# Tracing substitutions in a minibinder against a Bacteroidota phosphoesterase

The target was a phosphoesterase from Bacteroidota, possibly a single domain of it.

Target sequence: MKIGIISDTHNFLPDTAERYLKKCDEIWHAGDIGSLDLLNKIKNISFTRAVSGNIDGEIVRSEVNEFEFFKIKNIKILIIHIAGKIKVYNAKTRNLIRKNKPDILVCGHSHILKVANDEKFNLLYINPGAAGKVGFQREKTMIIFNIKKRIEDMQVIKLYK

Starting binder sequence: GKKGKYKADIFPYTFIDDETGSITLHVEVSLYSEDDETEKPKYYNLKNIKEEDLKELLKLAEKIKEGDEEALEKLEKIIEKQ

Structure prediction before any mutation:
């Protein structure tokens, strides 16, 4: 199963990102989507799991939750836009981690690409970086990987402006 | 000991520049104390790493877990080379 992860699109989806997402079985969007039109565009590409971010308005928030917890095979995933600093997290995220014990935590908000193990909470921390035009980050990114017994073949894709 | 127990996590990923077609190996390194939770973890992103250097990083991470101070110094030297 091939997964595409994007975040912080802020109402702009690069053509590069769309090309890669078309190859994915599922799309995970870690928030700051930007509009209902963009959310629907992404849903039309492939099965989408999305959460709201801090810039998302009432219309988008009516269609998505603030966090998503789900399983693919035996892998537990938590998606939440604002997670806080790795290994510390904010109170809401820390409570969700303790309750659900995810194997993977996906977040956004900082626009900073980061993939690292968190051995304190026994999870893989993923921030795919920002895919959209908003922010001061020079590189725009997304992540693709395969889920089998575990995550395999992780690729970070540098996107066009 | 107070200064002697560390862990290094090594997470490799492929980095693809879709504009140029460039494909490189990147490695996230997390270095943290296992016996002093007040010491802040250090995070490094190593870009364009050779496969042999990844194998060395993985080997060093195992030795660091066992308390090998020379392995920790070697790991830090590899990071500084970036």
């Amino acid at each position: 199963m091939k997964i595409g992860i994007i975040s912080d699109t802020h109402n702009f989806l690069p053509d590069t990102a769309e090309r890669y997402l078309k190859k994915c079985d599922e799309i995970w969007h870690a928030g700051d989507i930007g509009s209902l039109d963009l959310l629907n565009k992404i849903k039309n590409i492939s099965f989408t799991r999305a959460v709201s971010g801090n810039i998302d308005g009432e219309i988008v928030r009516s269609e998505v939750n603030e966090f998503e917890f789900f399983k693919i095979k035996n892998i537990k995933i938590l998606i939440i836009h604002i997670a806080g600093k790795i290994k510390v997290y904010n109170a809401k995220t820390r409570n969700l981690i303790r309750k659900n014990k995810p194997d993977i935590l996906v977040c956004g908000h900082s626009h900073i690409l980061k993939v690292a193990n968190d051995e304190k909470f026994n999870l893989l921390y993923i921030n795919p970086g920002a895919a959209g035009k908003v922010g001061f980050q020079r590189e725009k990114t997304m992540i693709i990987f395969n889920i089998k017994k575990r995550i395999e073949d992780m690729q970070v894709i540098k996107l066009y402006k | 000991g107070k200064k002697g127990k560390y862990k290094a996590d090594i997470f490799p990923y492929t980095f693809i520049d879709d504009e140029t077609g460039s494909i490189t190996l990147h490695v996230e390194v997390s270095l943290y104390s296992e016996d002093d939770e007040t010491e802040k973890p250090k995070y490094y992103n190593l870009k364009n790493i050779k496969e042999e250097d990844l194998k060395e990083l993985l080997k060093l991470a195992e030795k660091i877990k066992e308390g090998d101070e020379e392995a920790l110094e070697k790991l830090e030297k590899i990071i500084e080379k970036q």

Every structure and outcome here reflects how a prediction model saw the interface, and none was measured in a laboratory.

## Trial 1: Thr14→Ile/Glu19→Asp

Binder Thr14, in the first strand, made backbone hydrogen bonds with target Met154 and Val156 and lay against Gln155. The binder's loop residue Glu19 touched target Tyr160. Replacing both was expected to hurt greatly.

The variant could not be placed reliably on the target. Isoleucine may have suited the polar Gln155 poorly, or aspartate may have been too short for Tyr160, but neither substitution was tested alone.

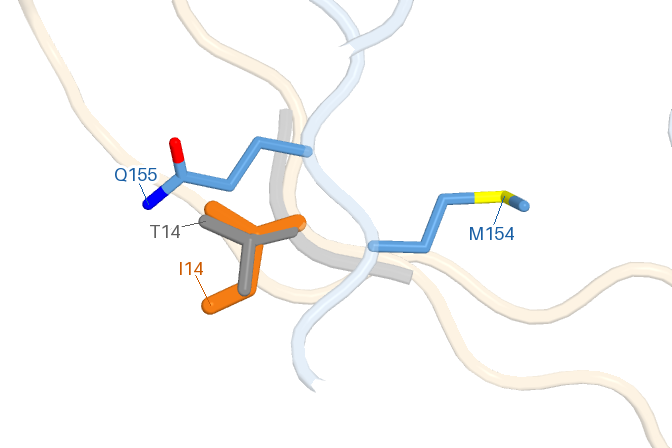
Thr14→Ile, overlaid on the earlier pose near target Met154 and Gln155, with the old side chain gray, the new one orange and target residues blue. In every panel, a dashed line is a polar contact in that particular model; the text follows the consensus of the predictions, so the two can differ.

## Trial 2: Phe15→Tyr/Glu28→Lys

In the binder's first strand, Phe15 rested against target Val156 and Lys158, while Glu28 in its second strand touched target Val115. This pair was expected to hurt badly.

No dependable binding arrangement emerged. Burying a new hydroxyl can be costly, as can bringing a positive charge near target Lys114, and either might have contributed.

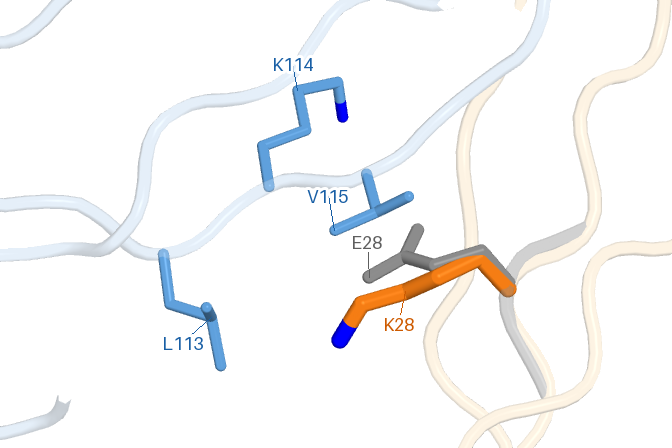
Glu28→Lys, overlaid on the earlier pose beside target Leu113, Lys114 and Val115.

## Trial 3: Glu28→Gln

Binder Glu28, next to target Val115, became a neutral residue of similar size. The substitution was expected to hurt.

Gln28 kept the Val115 contact and added a hydrogen bond to its backbone. However, the binder shifted: its Ile16, Asp18 and Glu19 lost their packing against target Gln155, Tyr20 and Tyr160, respectively. These distant losses probably outweighed the local gain.

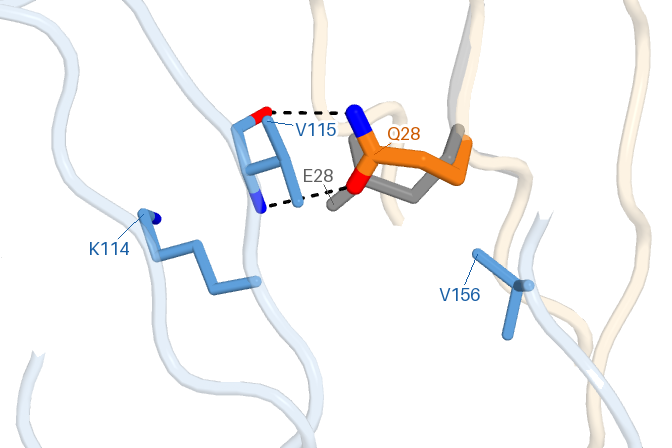
Glu28→Gln near target Lys114, Val115 and Val156, with the old binder overlaid on the new pose.

## Trial 4: Glu28→Tyr/Tyr43→Trp

Larger side chains replaced binder Glu28, which touched target Val115, and third-strand Tyr43, which lay against target Ile86 and Lys114. Together they were expected to hurt severely.

The binder's position was too uncertain to assign contacts. Two bulkier residues facing the same patch may have crowded it, though their separate effects remained unknown.

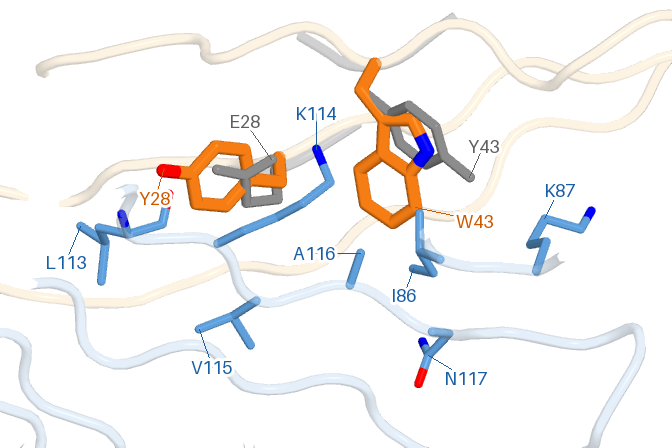
Glu28→Tyr/Tyr43→Trp, overlaid on the earlier pose near target Ile86, Lys87 and Leu113 through Asn117.

## Trial 5: Glu19→Phe/Tyr43→Val

Binder Glu19, beside target Tyr160, gained an aromatic ring, while binder Tyr43 gave up the ring that met target Ile86 and Lys114. The combination was expected to hurt.

Phe19 still touched Tyr160, but Val43 only grazed Lys114 and no longer reached Ile86. Valine's shorter reach was a plausible cause, although a cost from Phe19 could not be excluded.

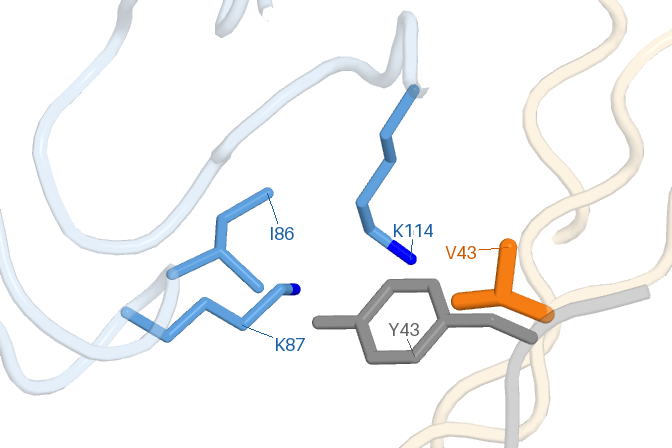
Tyr43→Val beside target Ile86, Lys87 and Lys114.

## Trial 6: Phe11→Tyr

Phe11, in the binder's first strand, sat on a hydrophobic patch formed by target Val115, Leu124 and Met154. Adding a hydroxyl to its ring was expected to hurt greatly.

The prediction gave no trustworthy placement, leaving no contacts to explain the result. The hydroxyl may have been hard to accommodate as this particular design sat on the patch.

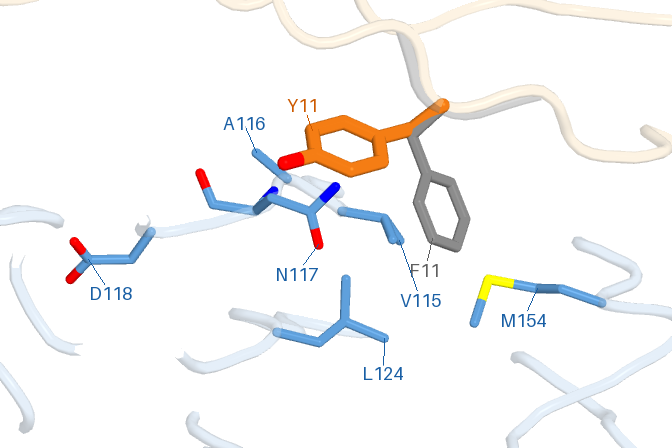
Phe11→Tyr, overlaid on the earlier pose near target Val115, Asn117, Leu124 and Met154.

## Trial 7: Asp18→Ile

The binder's loop residue Asp18 formed a salt bridge with target Arg19, hydrogen-bonded to target Tyr20, and nestled against that tyrosine and target Thr16. Isoleucine here was expected to hurt badly.

No reliable complex was predicted. A hydrocarbon side chain can supply neither the salt bridge nor the hydrogen bond, so the substitution probably removed a polar anchor on the target's helix.

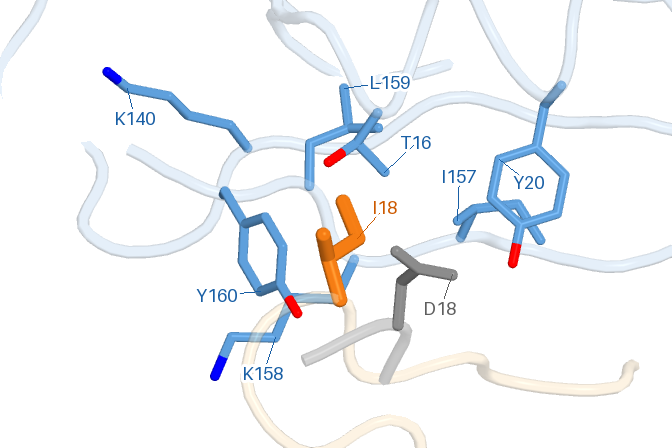
Asp18→Ile, overlaid on the earlier pose near target Thr16, Tyr20 and Ile157 through Tyr160.

## Trial 8: Ile16→Met

Ile16, in the binder's first strand, contacted target Gln155 and Ile157 and paired its backbone with Val156 and Lys158. The change to methionine was expected to hurt, so the starting sequence remained the working design.

Met16 kept the same partners. Binder Thr14 gained a hydrogen bond to the backbone of target Met154 but lost contact with Gln155, and binder Tyr43 parted from target Lys114. Isoleucine branches close to the backbone and favors strands, so it may have held this segment more firmly than flexible methionine.

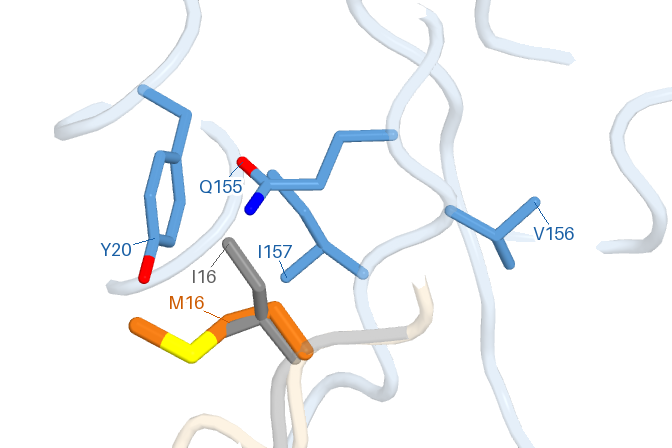
Ile16→Met among target Tyr20, Gln155, Val156 and Ile157.

## Trial 9: Phe11→Leu/Lys40→Leu

Leucine replaced both binder Phe11, which touched target Val115, Leu124 and Met154, and binder Lys40, a loop residue without a consistent target partner. The pair was expected to help, and the variant became the working design.

Leu11 lay against target Val115 and Ala116, Leu40 made no lasting contact, and binder Glu28 lost its packing against Val115. The smaller side chain at position 11 may have let the strand settle more comfortably, but this trial could not divide the credit.

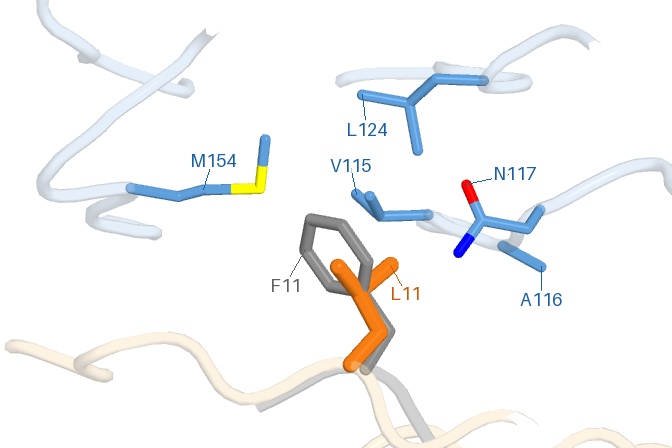
Phe11→Leu near target Val115, Ala116, Asn117, Leu124 and Met154.

## Trial 10: Thr20→Glu

Binder Thr20 sat in a loop and had no persistent contact with the target. Glutamate in its place was expected to help, and it joined the two leucines in the working design.

Glu20 found no stable partner either. Nearby, binder Asp17 gained packing against target Lys158 and Tyr160 and a hydrogen bond to Tyr160. Binder Asp18 lost its contact with target Thr16 and a backbone hydrogen bond with Lys158. The benefit therefore seemed indirect, perhaps arising from a rearranged loop.

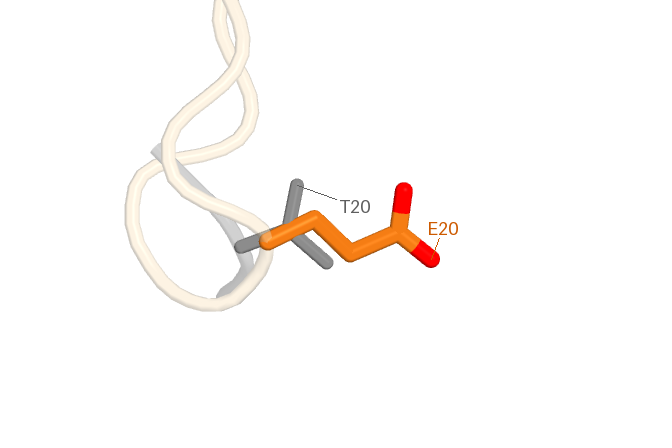
Thr20→Glu, with no target residue near enough to be drawn.

## Trial 11: Leu40→Glu

Binder Leu40, which had no regular target contact, was exchanged for an acidic residue. This was expected to make little difference, and the working design kept leucine.

Glu40 formed a salt bridge with target Lys85. Binder Leu11 picked up contact with target Asn117, while binder Asp9 lost both its hydrogen bond and its packing there. Gains and losses may have cancelled, and salt bridges exposed to water often add little.

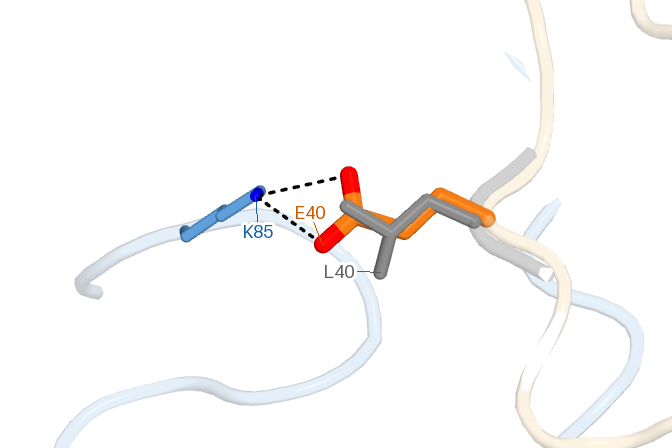
Leu40→Glu beside target Lys85.

## Trial 12: Leu11→Tyr

Tyrosine replaced binder Leu11, which touched target Val115 and Ala116. The substitution was expected neither to help nor to hurt, and was not retained.

Tyr11 reached target Val115, Leu124 and Met154, as phenylalanine had. Binder Lys7 and Tyr32 gained contacts with target Glu119 and Lys87, respectively, and binder Asp9 hydrogen-bonded to the backbone of target Asn117. Binder Tyr43 lost target Ala116. The contrast with trial 6 suggested that tolerance of tyrosine depended on the rest of the binder, which now carried Glu20 and Leu40.

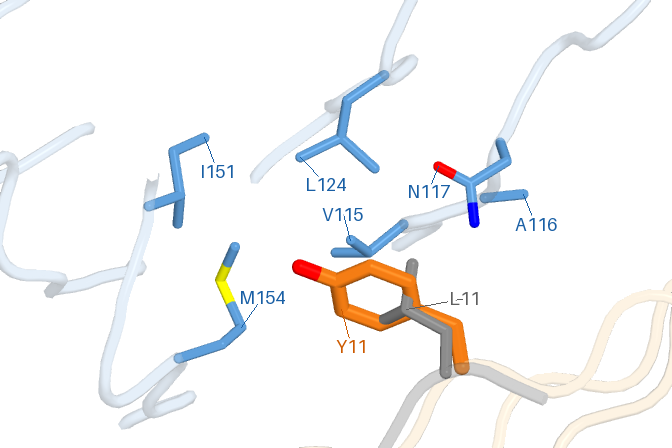
Leu11→Tyr near target Val115, Ala116, Leu124, Ile151 and Met154.

## Trial 13: Glu28→Asn

In the working design, binder Glu28 formed a salt bridge with target Lys114. The shorter, neutral asparagine was expected to leave matters about the same, so glutamate stayed.

Asn28 traded the salt bridge for a hydrogen bond to the backbone of target Val115, apparently an even exchange. Glutamine had made that bond in trial 3 yet fared worse than its parent, a difference that could reflect side-chain length or the intervening substitutions.

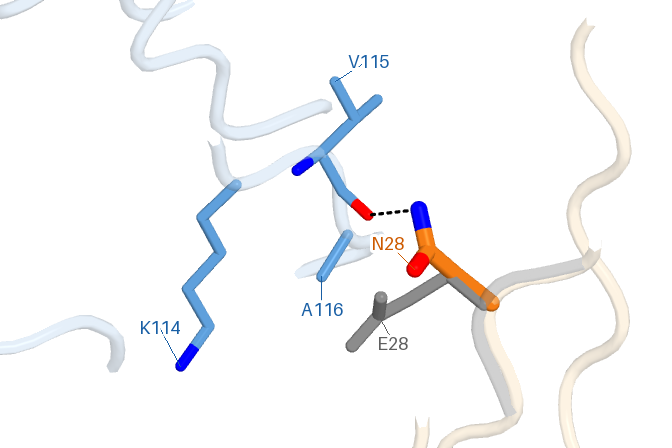
Glu28→Asn beside target Lys114, Val115 and Ala116.

## Trial 14: Leu11→Tyr/Ile49→Val

Binder Leu11, against target Val115 and Ala116, changed along with binder Ile49, a loop residue with no sustained target contact. No appreciable effect was expected, and neither substitution was kept.

Tyr11 again covered target Val115, Leu124 and Met154, while Val49 gained no partner. Comparison with trial 12 suggested that trimming position 49 mattered little.

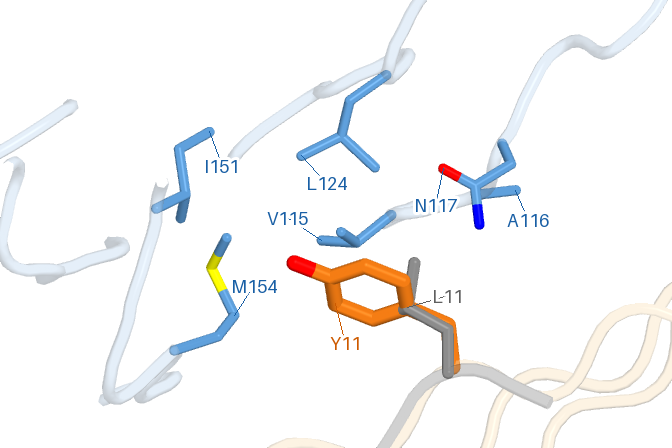
Leu11→Tyr with target Val115, Asn117, Leu124, Ile151 and Met154.

## Trial 15: Leu11→Tyr/Glu73→Lys

The replacement of binder Leu11, beside target Val115 and Ala116, was paired with a charge reversal at Glu73, which lay in the binder's second helix without engaging the target. The expected effect was roughly neutral, leaving the working design unchanged.

Tyr11 met target Val115, Leu124 and Met154, and Lys73 formed no regular contact. Binder Tyr32 gained contact with target Lys87 and a hydrogen bond to Glu119. Perhaps offsetting this, binder Pro41 lost target Lys87, and binder Tyr43 lost target Lys114 and Ala116.

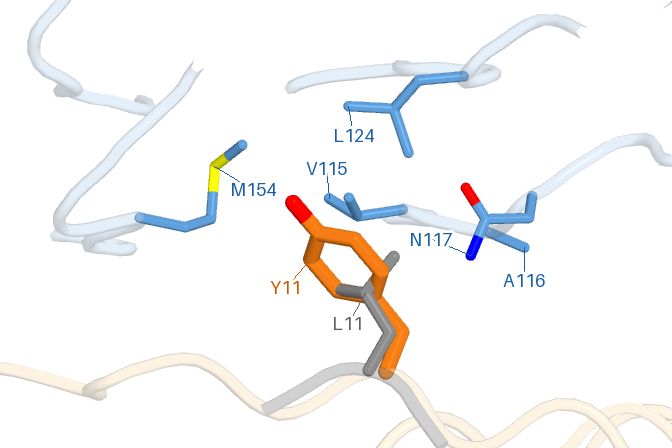
Leu11→Tyr among target Val115, Ala116, Asn117, Leu124 and Met154.

## The final design

The best design was that of trial 10, carrying Phe11→Leu/Thr20→Glu/Lys40→Leu. Together these substitutions were expected to help greatly relative to the start, and the interface was predicted with confidence.

Final binder sequence: GKKGKYKADILPYTFIDDEEGSITLHVEVSLYSEDDETELPKYYNLKNIKEEDLKELLKLAEKIKEGDEEALEKLEKIIEKQ

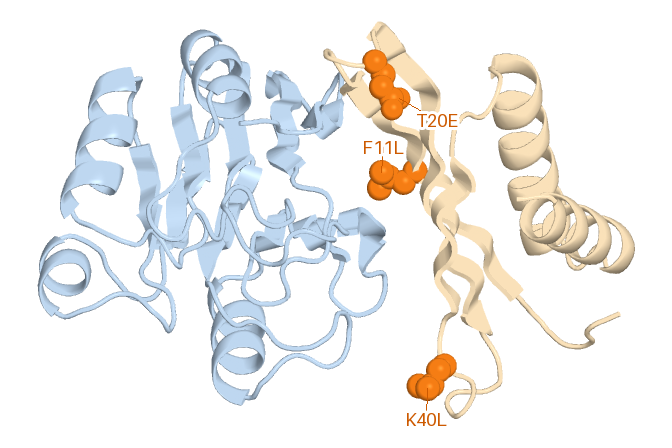
The final complex, with the target pale blue, the binder pale orange and side chains that differ from the start as orange spheres.

## What this target wanted from a binder

The predictions favored a binder strand running along target Met154 to Lys158, held by backbone hydrogen bonds from binder Thr14 and Ile16, with isoleucine preferred over methionine. The binder's aromatic Tyr13 and Phe15 covered the same stretch. At binder position 11, leucine suited target Val115 and Ala116, and tyrosine did as well only in the later background.

The following loop fared best when acidic. Binder Asp17 paired with target Lys158 and Tyr160, Asp18 with target Arg19 and Tyr20, and Glu19 touched target Tyr160, while Glu20 appeared to help indirectly. Elsewhere, binder Asp9 hydrogen-bonded to target Asn117, and binder Tyr43 spanned target Ile86, Lys114 and Ala116. Binder position 28 accepted glutamate or asparagine.

The predictions argued against isoleucine at binder position 18 and, in the starting background, glutamine at 28. Evidence against Ile14, Tyr15, Asp19 or Phe19, Lys28 or Tyr28, and Val43 or Trp43 was less specific, because each came in a pair. Overall, they favored preserving contacts across the whole interface, since an added hydrogen bond or salt bridge did not by itself ensure a better design.